User: My target is a Cu(I)-responsive transcriptional regulator from Pseudomonadota, possibly just one domain of it.

Target sequence: MTIGEAAKASGVSAKMIRYYESIGLVPPAARSEAGYRLYTDDDVASLRFIRRARDLGFSVKAIAQLLALWHNDGRASSDVKAFALAHVKELHAKIAELEAMAETLQHLADRCQGDELPDCPILDDLAGEAESFYRSHI

Starting 66-residue minibinder: QKLSSVQKTFLKNDIYYLSEQYDDDDEDSEENRAIERALRARARIWRRYGGGDDTEEILSLLDFFL

Backbone model:
């Protein structure tokens, strides 16, 4: 199939397919007698795998290792599991960061009266109030 | 002044999203020019504030498109 057909089938744009080829994440496409790229069902499966791994937040380096494991019939499933659990740990670290942001804003909102007065702990925090500077000059 | 892990994740996802919108069949379209401008803006942020393990990956992608 053509690069355009492979793009539709994989959900990877034609330019991204060429990018992945250029960095060696996928092998160079076979060529027709006319010289344009030809893709197989196996090529599309690899591109779908890459797209899914990108959606899960894996780096290109990590995806290259996952592709190597996927094509290795002698792979140990424990190696794949360890790789996935390391990524889960990274995702949980990002979740904790987002939870800390939410907690900060919740605490500020709980201190805010939500009235017509101009005093706002939320705005004071976002303004990066320099406590000593403002207090010493006000 | 480095980006946080979450900020890098959002910026990286945004860069990939824009890259997927590129239309190879009409490279001179106004839509592709808008995508290139958006990618250049993200590239400036990444070069100034980005870092860590993903830096080479992101700069490689940006160089391919720009």
């Amino acid at each position: 199939m053509t690069i355009g057909e492979a793009a539709k089938a994989s959900g990877v744009s034609a330019k991204m397919i060429r990018y992945y080829e250029s960095i060696g994440l996928v092998p160079p496409a076979a060529r027709s007698e006319a010289g344009y790229r030809l893709y197989t069902d196996d090529d599309v499966a690899s591109l779908r795998f890459i797209r899914r791994a990108r959606d899960l937040g894996f780096s290109v380096k990590a995806i290259a290792q996952l592709l190597a494991l996927w094509h290795n019939d002698g792979r140990a499933s424990s190696d794949v599991k360890a790789f996935a659990l390391a990524h889960v740990k990274e995702l949980h670290a990002k979740i904790a960061e987002l939870e800390a942001m939410a907690e900060t804003l919740q605490h500020l909102a709980d201190r805010c009266q939500g009235d017509e007065l101009p005093d706002c702990p939320i705005l004071d925090d976002l303004a990066g109030e320099a406590e000593s500077f403002y207090r010493s000059h006000i | 002044q480095k980006l946080s892990s979450v900020q890098k994740t959002f910026l990286k996802n945004d860069i990939y999203y824009l890259s997927e919108q590129y239309d190879d069949d009409d490279e001179d379209s106004e839509e592709n020019r808008a995508i290139e401008r958006a990618l250049r803006a993200r590239a400036r942020i990444w070069r100034r504030y980005g870092g860590g393990d993903d830096t080479e990956e992101i700069l490689s992608l940006l160089d391919f498109f720009l």

Where is the site?

Expert: It covers the target's mostly helical stretch from Val12 to Ile23, the area around Arg51, Arg54 and Val60, and a helical patch at Lys94, Glu97 and Leu98. All structures and binding effects here come from computation, not measurement. Each candidate is built on the running best and compared with it.

User: Would I regret ordering S4H/F64M?

Expert: Probably; predicted binding gets worse. Binder position 4 loses its hydrogen bond to target Glu97. Met64 still contacts target Lys15, Arg18 and Tyr19, but misses Ser22, which Phe64 reaches. The pose also shifts, and either mutation could be responsible.

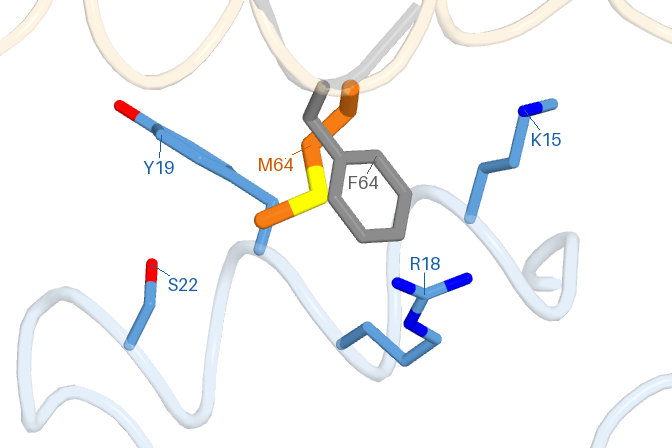
F64M near target Lys15, Arg18, Tyr19 and Ser22, with the old binder overlaid on the new pose (old side chain gray, new orange, target blue). Only one of the repeated predictions is pictured each time, with dashes for its possible hydrogen bonds; the discussion ignores those that don't recur across predictions.

User: Up, down or flat: binding after S5T/F64H?

Expert: Far down, in the prediction. Binder position 5 only grazes the target either way. The smaller, more polar His64 hydrogen-bonds to target Lys15's backbone but loses Ser22. Binder Glu20 also lets go of target Ser13 and Met16, which may add to the cost.

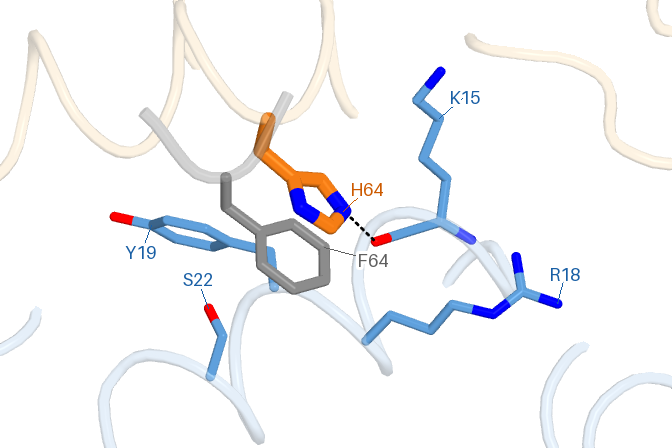
F64H beside target Lys15, Arg18, Tyr19 and Ser22.

User: Is binding preserved, improved or reduced following L61A/F64I?

Expert: Greatly reduced, as modelled, with no reliable pose. Binder Leu61 and Phe64 normally flank target Tyr19, with Leu61 also covering Met16. Shrinking both probably removes too much hydrophobic packing.

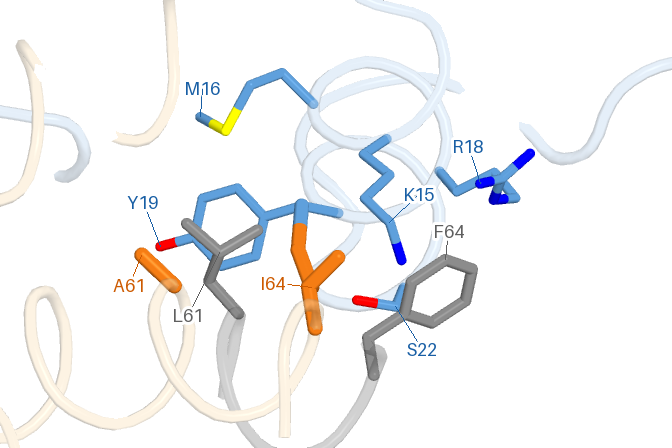
L61A/F64I with target Lys15, Met16, Arg18, Tyr19 and Ser22.

User: Is D24A/E36K expected to keep, gain or lose binding?

Expert: It is expected to gain, and becomes the running best. Ala24 gives up the binder loop's salt bridge to target Arg18 and hydrogen bond to Lys15's backbone, but binder Glu27 now pairs with Lys15. Position 36 has no steady contact before or after. The loop may settle better, though neither mutation can be credited alone.

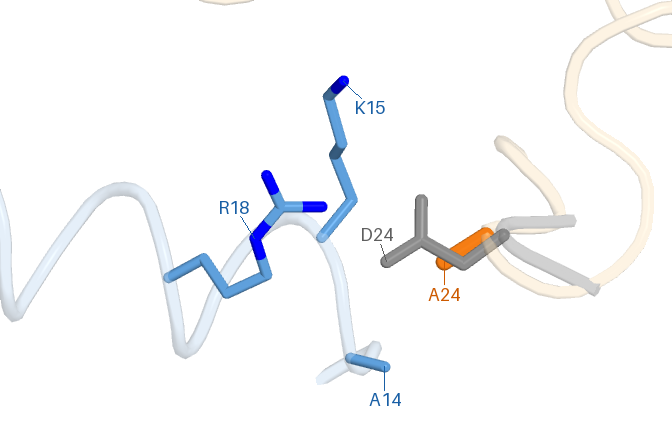
D24A near target Ala14, Lys15 and Arg18.

User: What would you anticipate from Y22Q/T55N?

Expert: A predicted improvement, making this the running best. Binder Tyr22 rests against target Lys15, whereas Gln22 hydrogen-bonds to it, plausibly a better match for a charged residue. Position 55 stays off the interface. Binder Phe65 adds packing on target Tyr19, although binder Lys36 now sits near the like-charged Lys15.

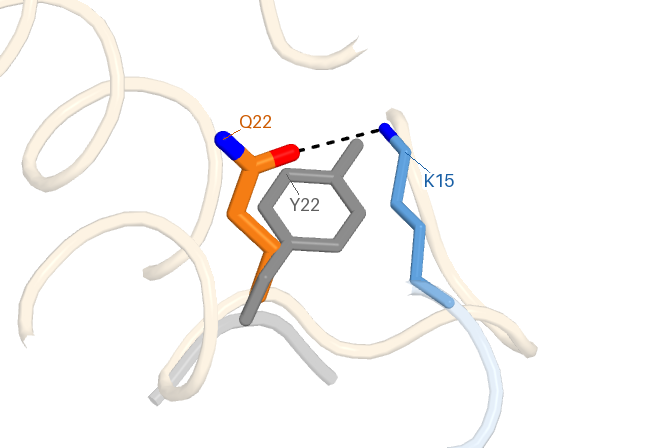
Y22Q beside target Lys15.

User: Is F10L/E20R an order I'd regret?

Expert: Probably; computed binding is much worse. Binder Leu10 loses the phenylalanine's contact with target Leu98. Binder Glu20 hydrogen-bonds to target Ser13, lies against Met16 and forms a salt bridge with Arg51. Arg20 keeps only glancing contact, and its positive charge probably suits Arg51 poorly.

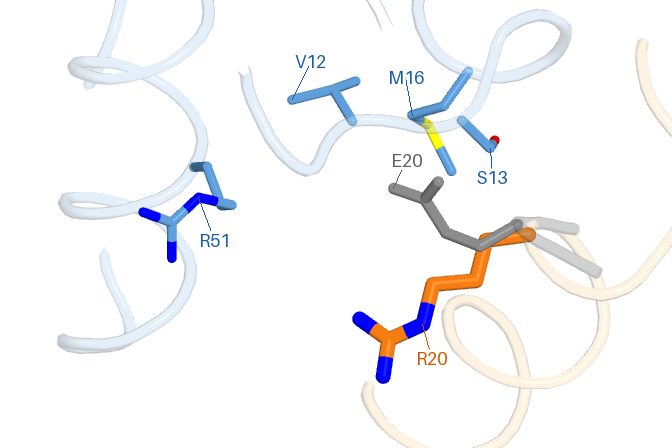
E20R with target Val12, Ser13, Met16 and Arg51.

User: Does Y16G/E57W send binding up, down or neither?

Expert: Sharply down, by prediction, and the pose is uncertain. Glycine removes the binder ring lying on target Met16 and Arg54, and may loosen the first helix. Bulky tryptophan replaces binder Glu57, which hydrogen-bonds to target Val60's backbone.

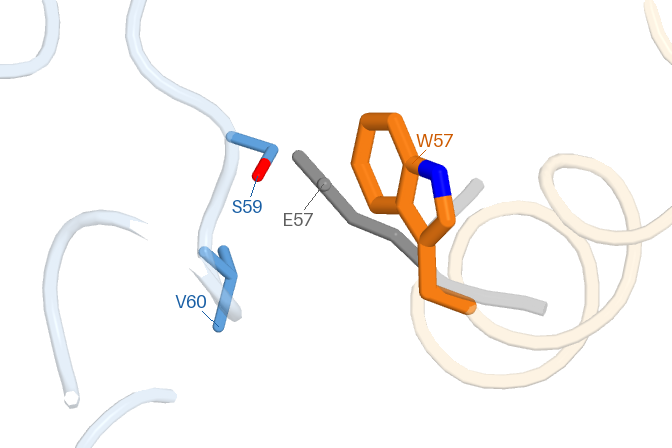
E57W near target Ser59 and Val60, with the variant overlaid on the earlier design's pose.

User: Does K12I/Y16F preserve, improve or reduce binding?

Expert: It reduces predicted binding. Binder Ile12 removes a positive charge near target Arg54, and Phe16 keeps Met16 and Arg54 while adding Val60. Both look helpful, so the contacts explain little, apart from a lost hydrogen bond between binder Ser5 and target Lys94.

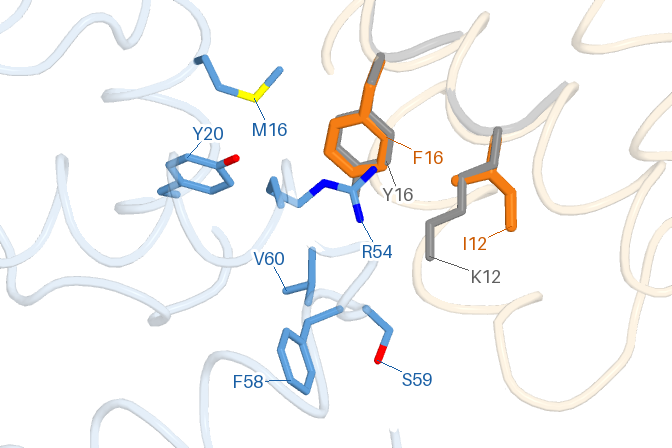
K12I/Y16F with target Met16, Tyr20, Arg54, Phe58, Ser59 and Val60.

User: Should Q22Y/A24D keep, gain or lose binding?

Expert: It is predicted to lose binding. Binder Asp24 recovers its salt bridge to target Arg18, but Tyr22 trades the Lys15 hydrogen bond for packing, and binder Phe65 leaves target Tyr19. Adding a salt bridge does not guarantee a better design.

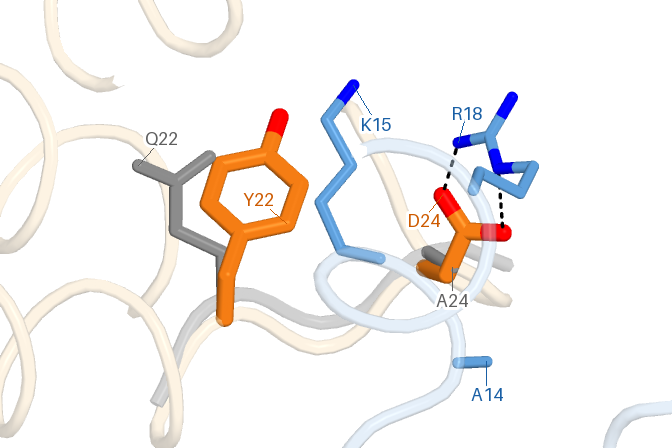
Q22Y/A24D near target Ala14, Lys15 and Arg18.

User: What outcome would you expect with Q22Y/S60N?

Expert: A modelled decline. Binder Asn60 loses the serine's hydrogen bond to target Tyr19. Tyr22 again lacks the Lys15 hydrogen bond, and binder Phe65 again leaves Tyr19. That repetition suggests glutamine suits position 22 better.

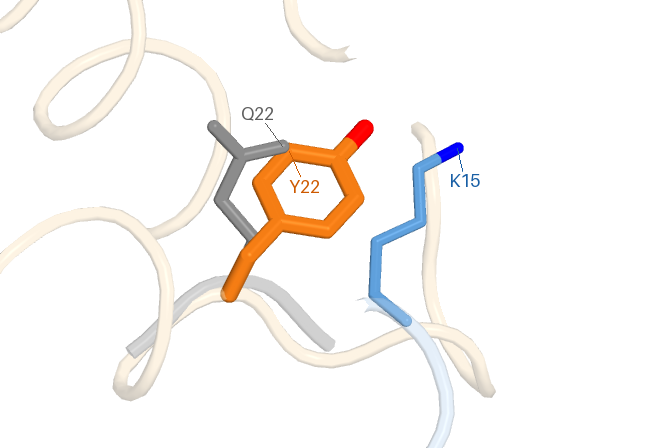
Q22Y beside target Lys15.

User: Would I be sorry to order Y16E/D54Y?

Expert: Probably; predicted binding falls a long way. Binder Glu16 forms a salt bridge with target Arg54, and binder Tyr54 settles against target Ser59, but position 16 no longer covers Met16. Charge pairing may be a poor substitute for the ring's packing.

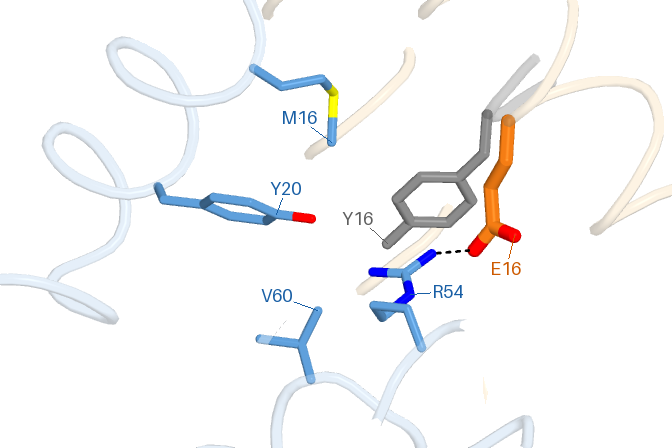
Y16E with target Met16, Tyr20, Arg54 and Val60.

User: Up, down or flat for L61I/F64H?

Expert: Well down in the model, with no dependable pose. Isoleucine branches closer to the binder's backbone than leucine, and histidine is more polar than phenylalanine. Together they probably spoil the fit around target Met16 and Tyr19.

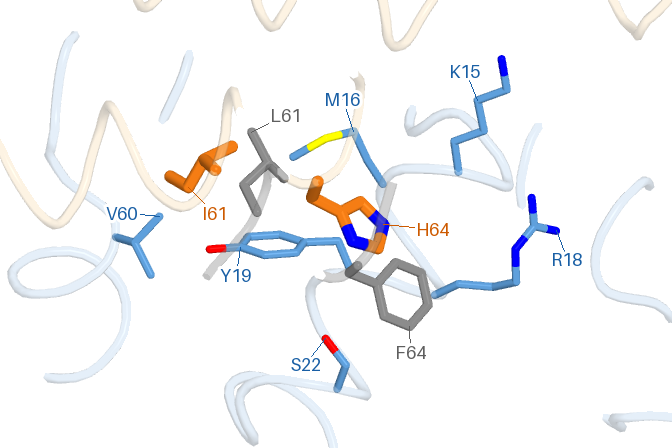
L61I/F64H with target Lys15, Met16, Arg18, Tyr19, Ser22 and Val60.

User: Is binding preserved, improved or reduced by A24D/S29D?

Expert: Strongly reduced, according to the prediction. Binder Ala24 lies against target Lys15, but Asp24 makes no steady contact this time, and position 29 has none either way. Extra negative charge might rearrange the acidic loop; the contacts don't explain so large a drop.

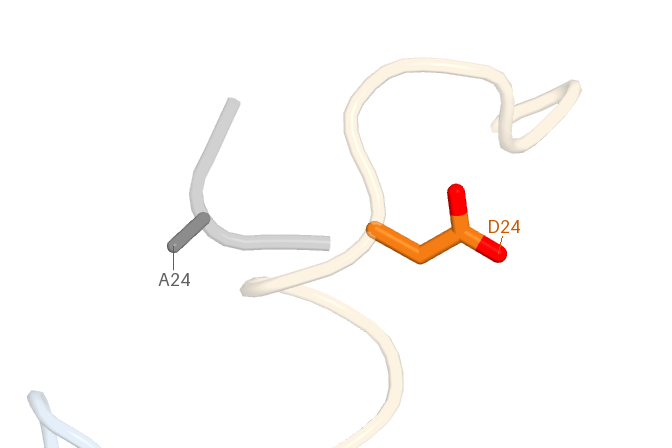
A24D, with the old binder overlaid on the new pose and no target residue close enough to draw.

User: Is Y16W/F65D likely to keep, gain or lose binding?

Expert: It is expected to lose a great deal, and no trustworthy pose emerges. Binder Trp16 may crowd target Met16 and Arg54. Asp65 puts a charge where the binder's phenylalanine covers target Lys15, Met16 and Tyr19.

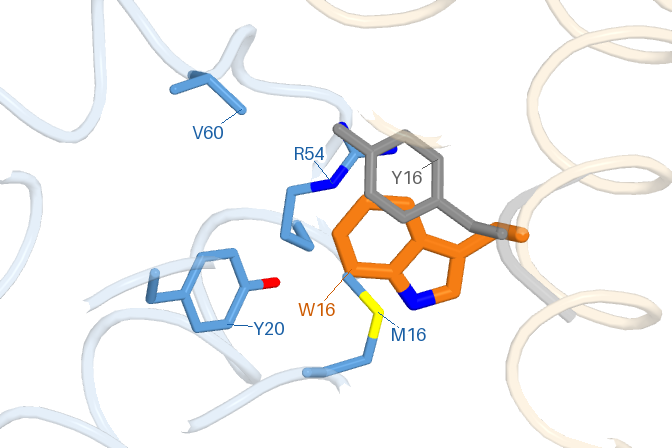
Y16W with target Met16, Tyr20, Arg54 and Val60.

User: If you tried E57F/L61I, what would you anticipate?

Expert: A steep predicted decline. The pose shifts, and binder Phe57 contacts target Tyr19, Ile23, Val60 and Lys61 but lacks the glutamate's hydrogen bond to Val60's backbone. Binder Ile61 keeps Tyr19 and loses Met16. The new packing apparently fails to compensate.

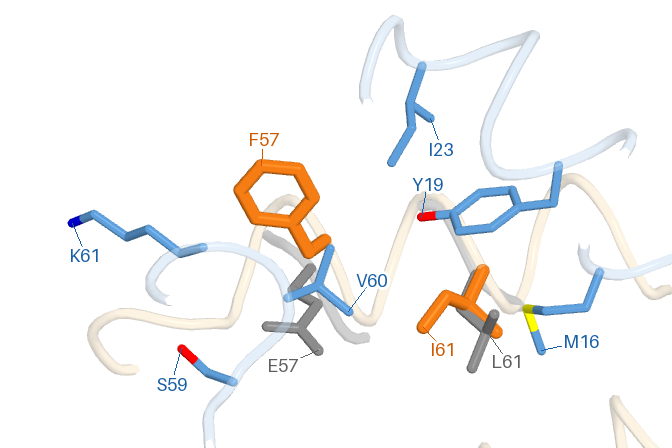
E57F/L61I with target Met16, Tyr19, Ile23, Ser59, Val60 and Lys61.

User: Would ordering V6I/Y16I be a mistake for binding?

Expert: Probably; modelled binding weakens. Binder Ile6 keeps target Glu97 and Leu98 but loses Lys94. Ile16 only brushes target Met16 and Arg54, and binder Leu61 also leaves Met16. That thinner packing seems to outweigh a new salt bridge from binder Glu57 to target Arg54.

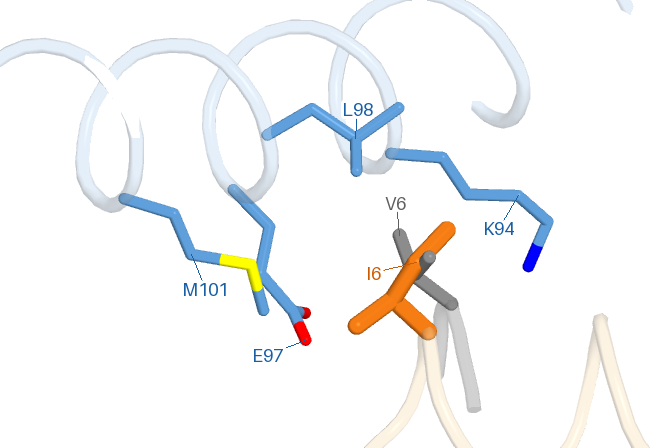
V6I with target Lys94, Glu97, Leu98 and Met101.

User: And A24K/E27Q: up, down or flat?

Expert: Markedly down, as computed. Binder Gln27 loses the glutamate's salt bridges to target Lys15 and Arg18, and Lys24 loses the alanine's contact with Lys15. A less acidic loop probably complements this positive patch poorly.

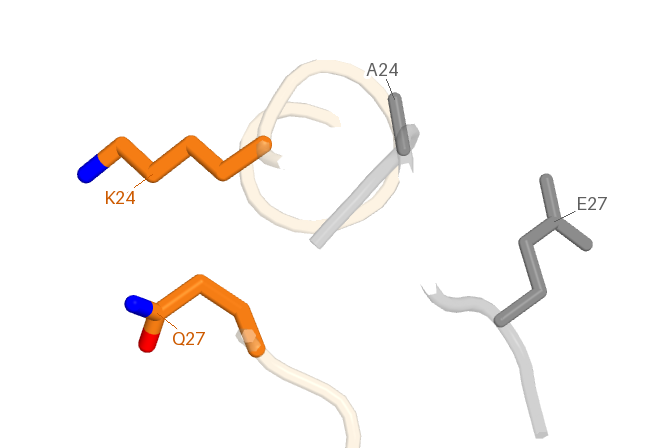
A24K/E27Q, with the old binder overlaid on the new pose and no target residue near enough to draw.

User: Which design is best overall?

Expert: The one carrying Y22Q/D24A/E36K/T55N. It is predicted to bind far better than the start, with a confidently modelled interface.

Final sequence: QKLSSVQKTFLKNDIYYLSEQQDADDEDSEENRAIKRALRARARIWRRYGGGDDNEEILSLLDFFL

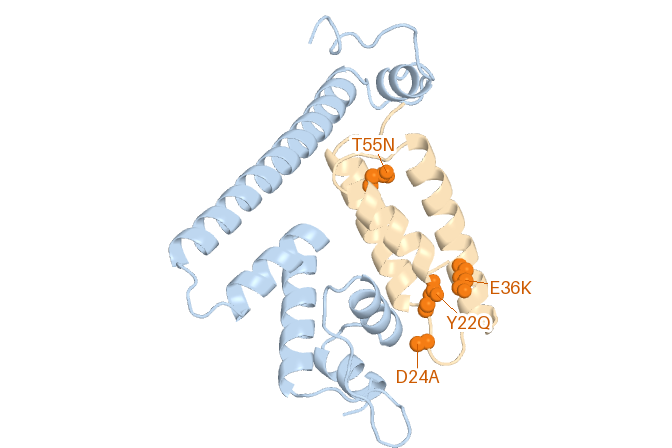
The final complex, target pale blue and binder pale orange, with side chains that differ from the start as orange spheres.

User: What does this target want from a binder?

Expert: Mutations came in pairs, so individual preferences are inferences. The predictions favor hydrophobic packing around target Met16 and Tyr19, supplied by binder Tyr16, Leu61, Phe64 and Phe65. Binder Val6 and Phe10 cover the second patch at target Leu98.

They also favor well-placed polar partners: binder Glu20 for target Ser13 and Arg51, Gln22 for Lys15, Glu27 for Lys15 and Arg18, Glu57 for Val60's backbone, and Ser60 for Tyr19. At binder position 24, small, neutral alanine fares best.

The predictions argue against shrinking or charging the hydrophobic residues, replacing binder Tyr16 even with another ring, removing the acids at positions 20, 27 and 57, or giving up existing packing for a new salt bridge.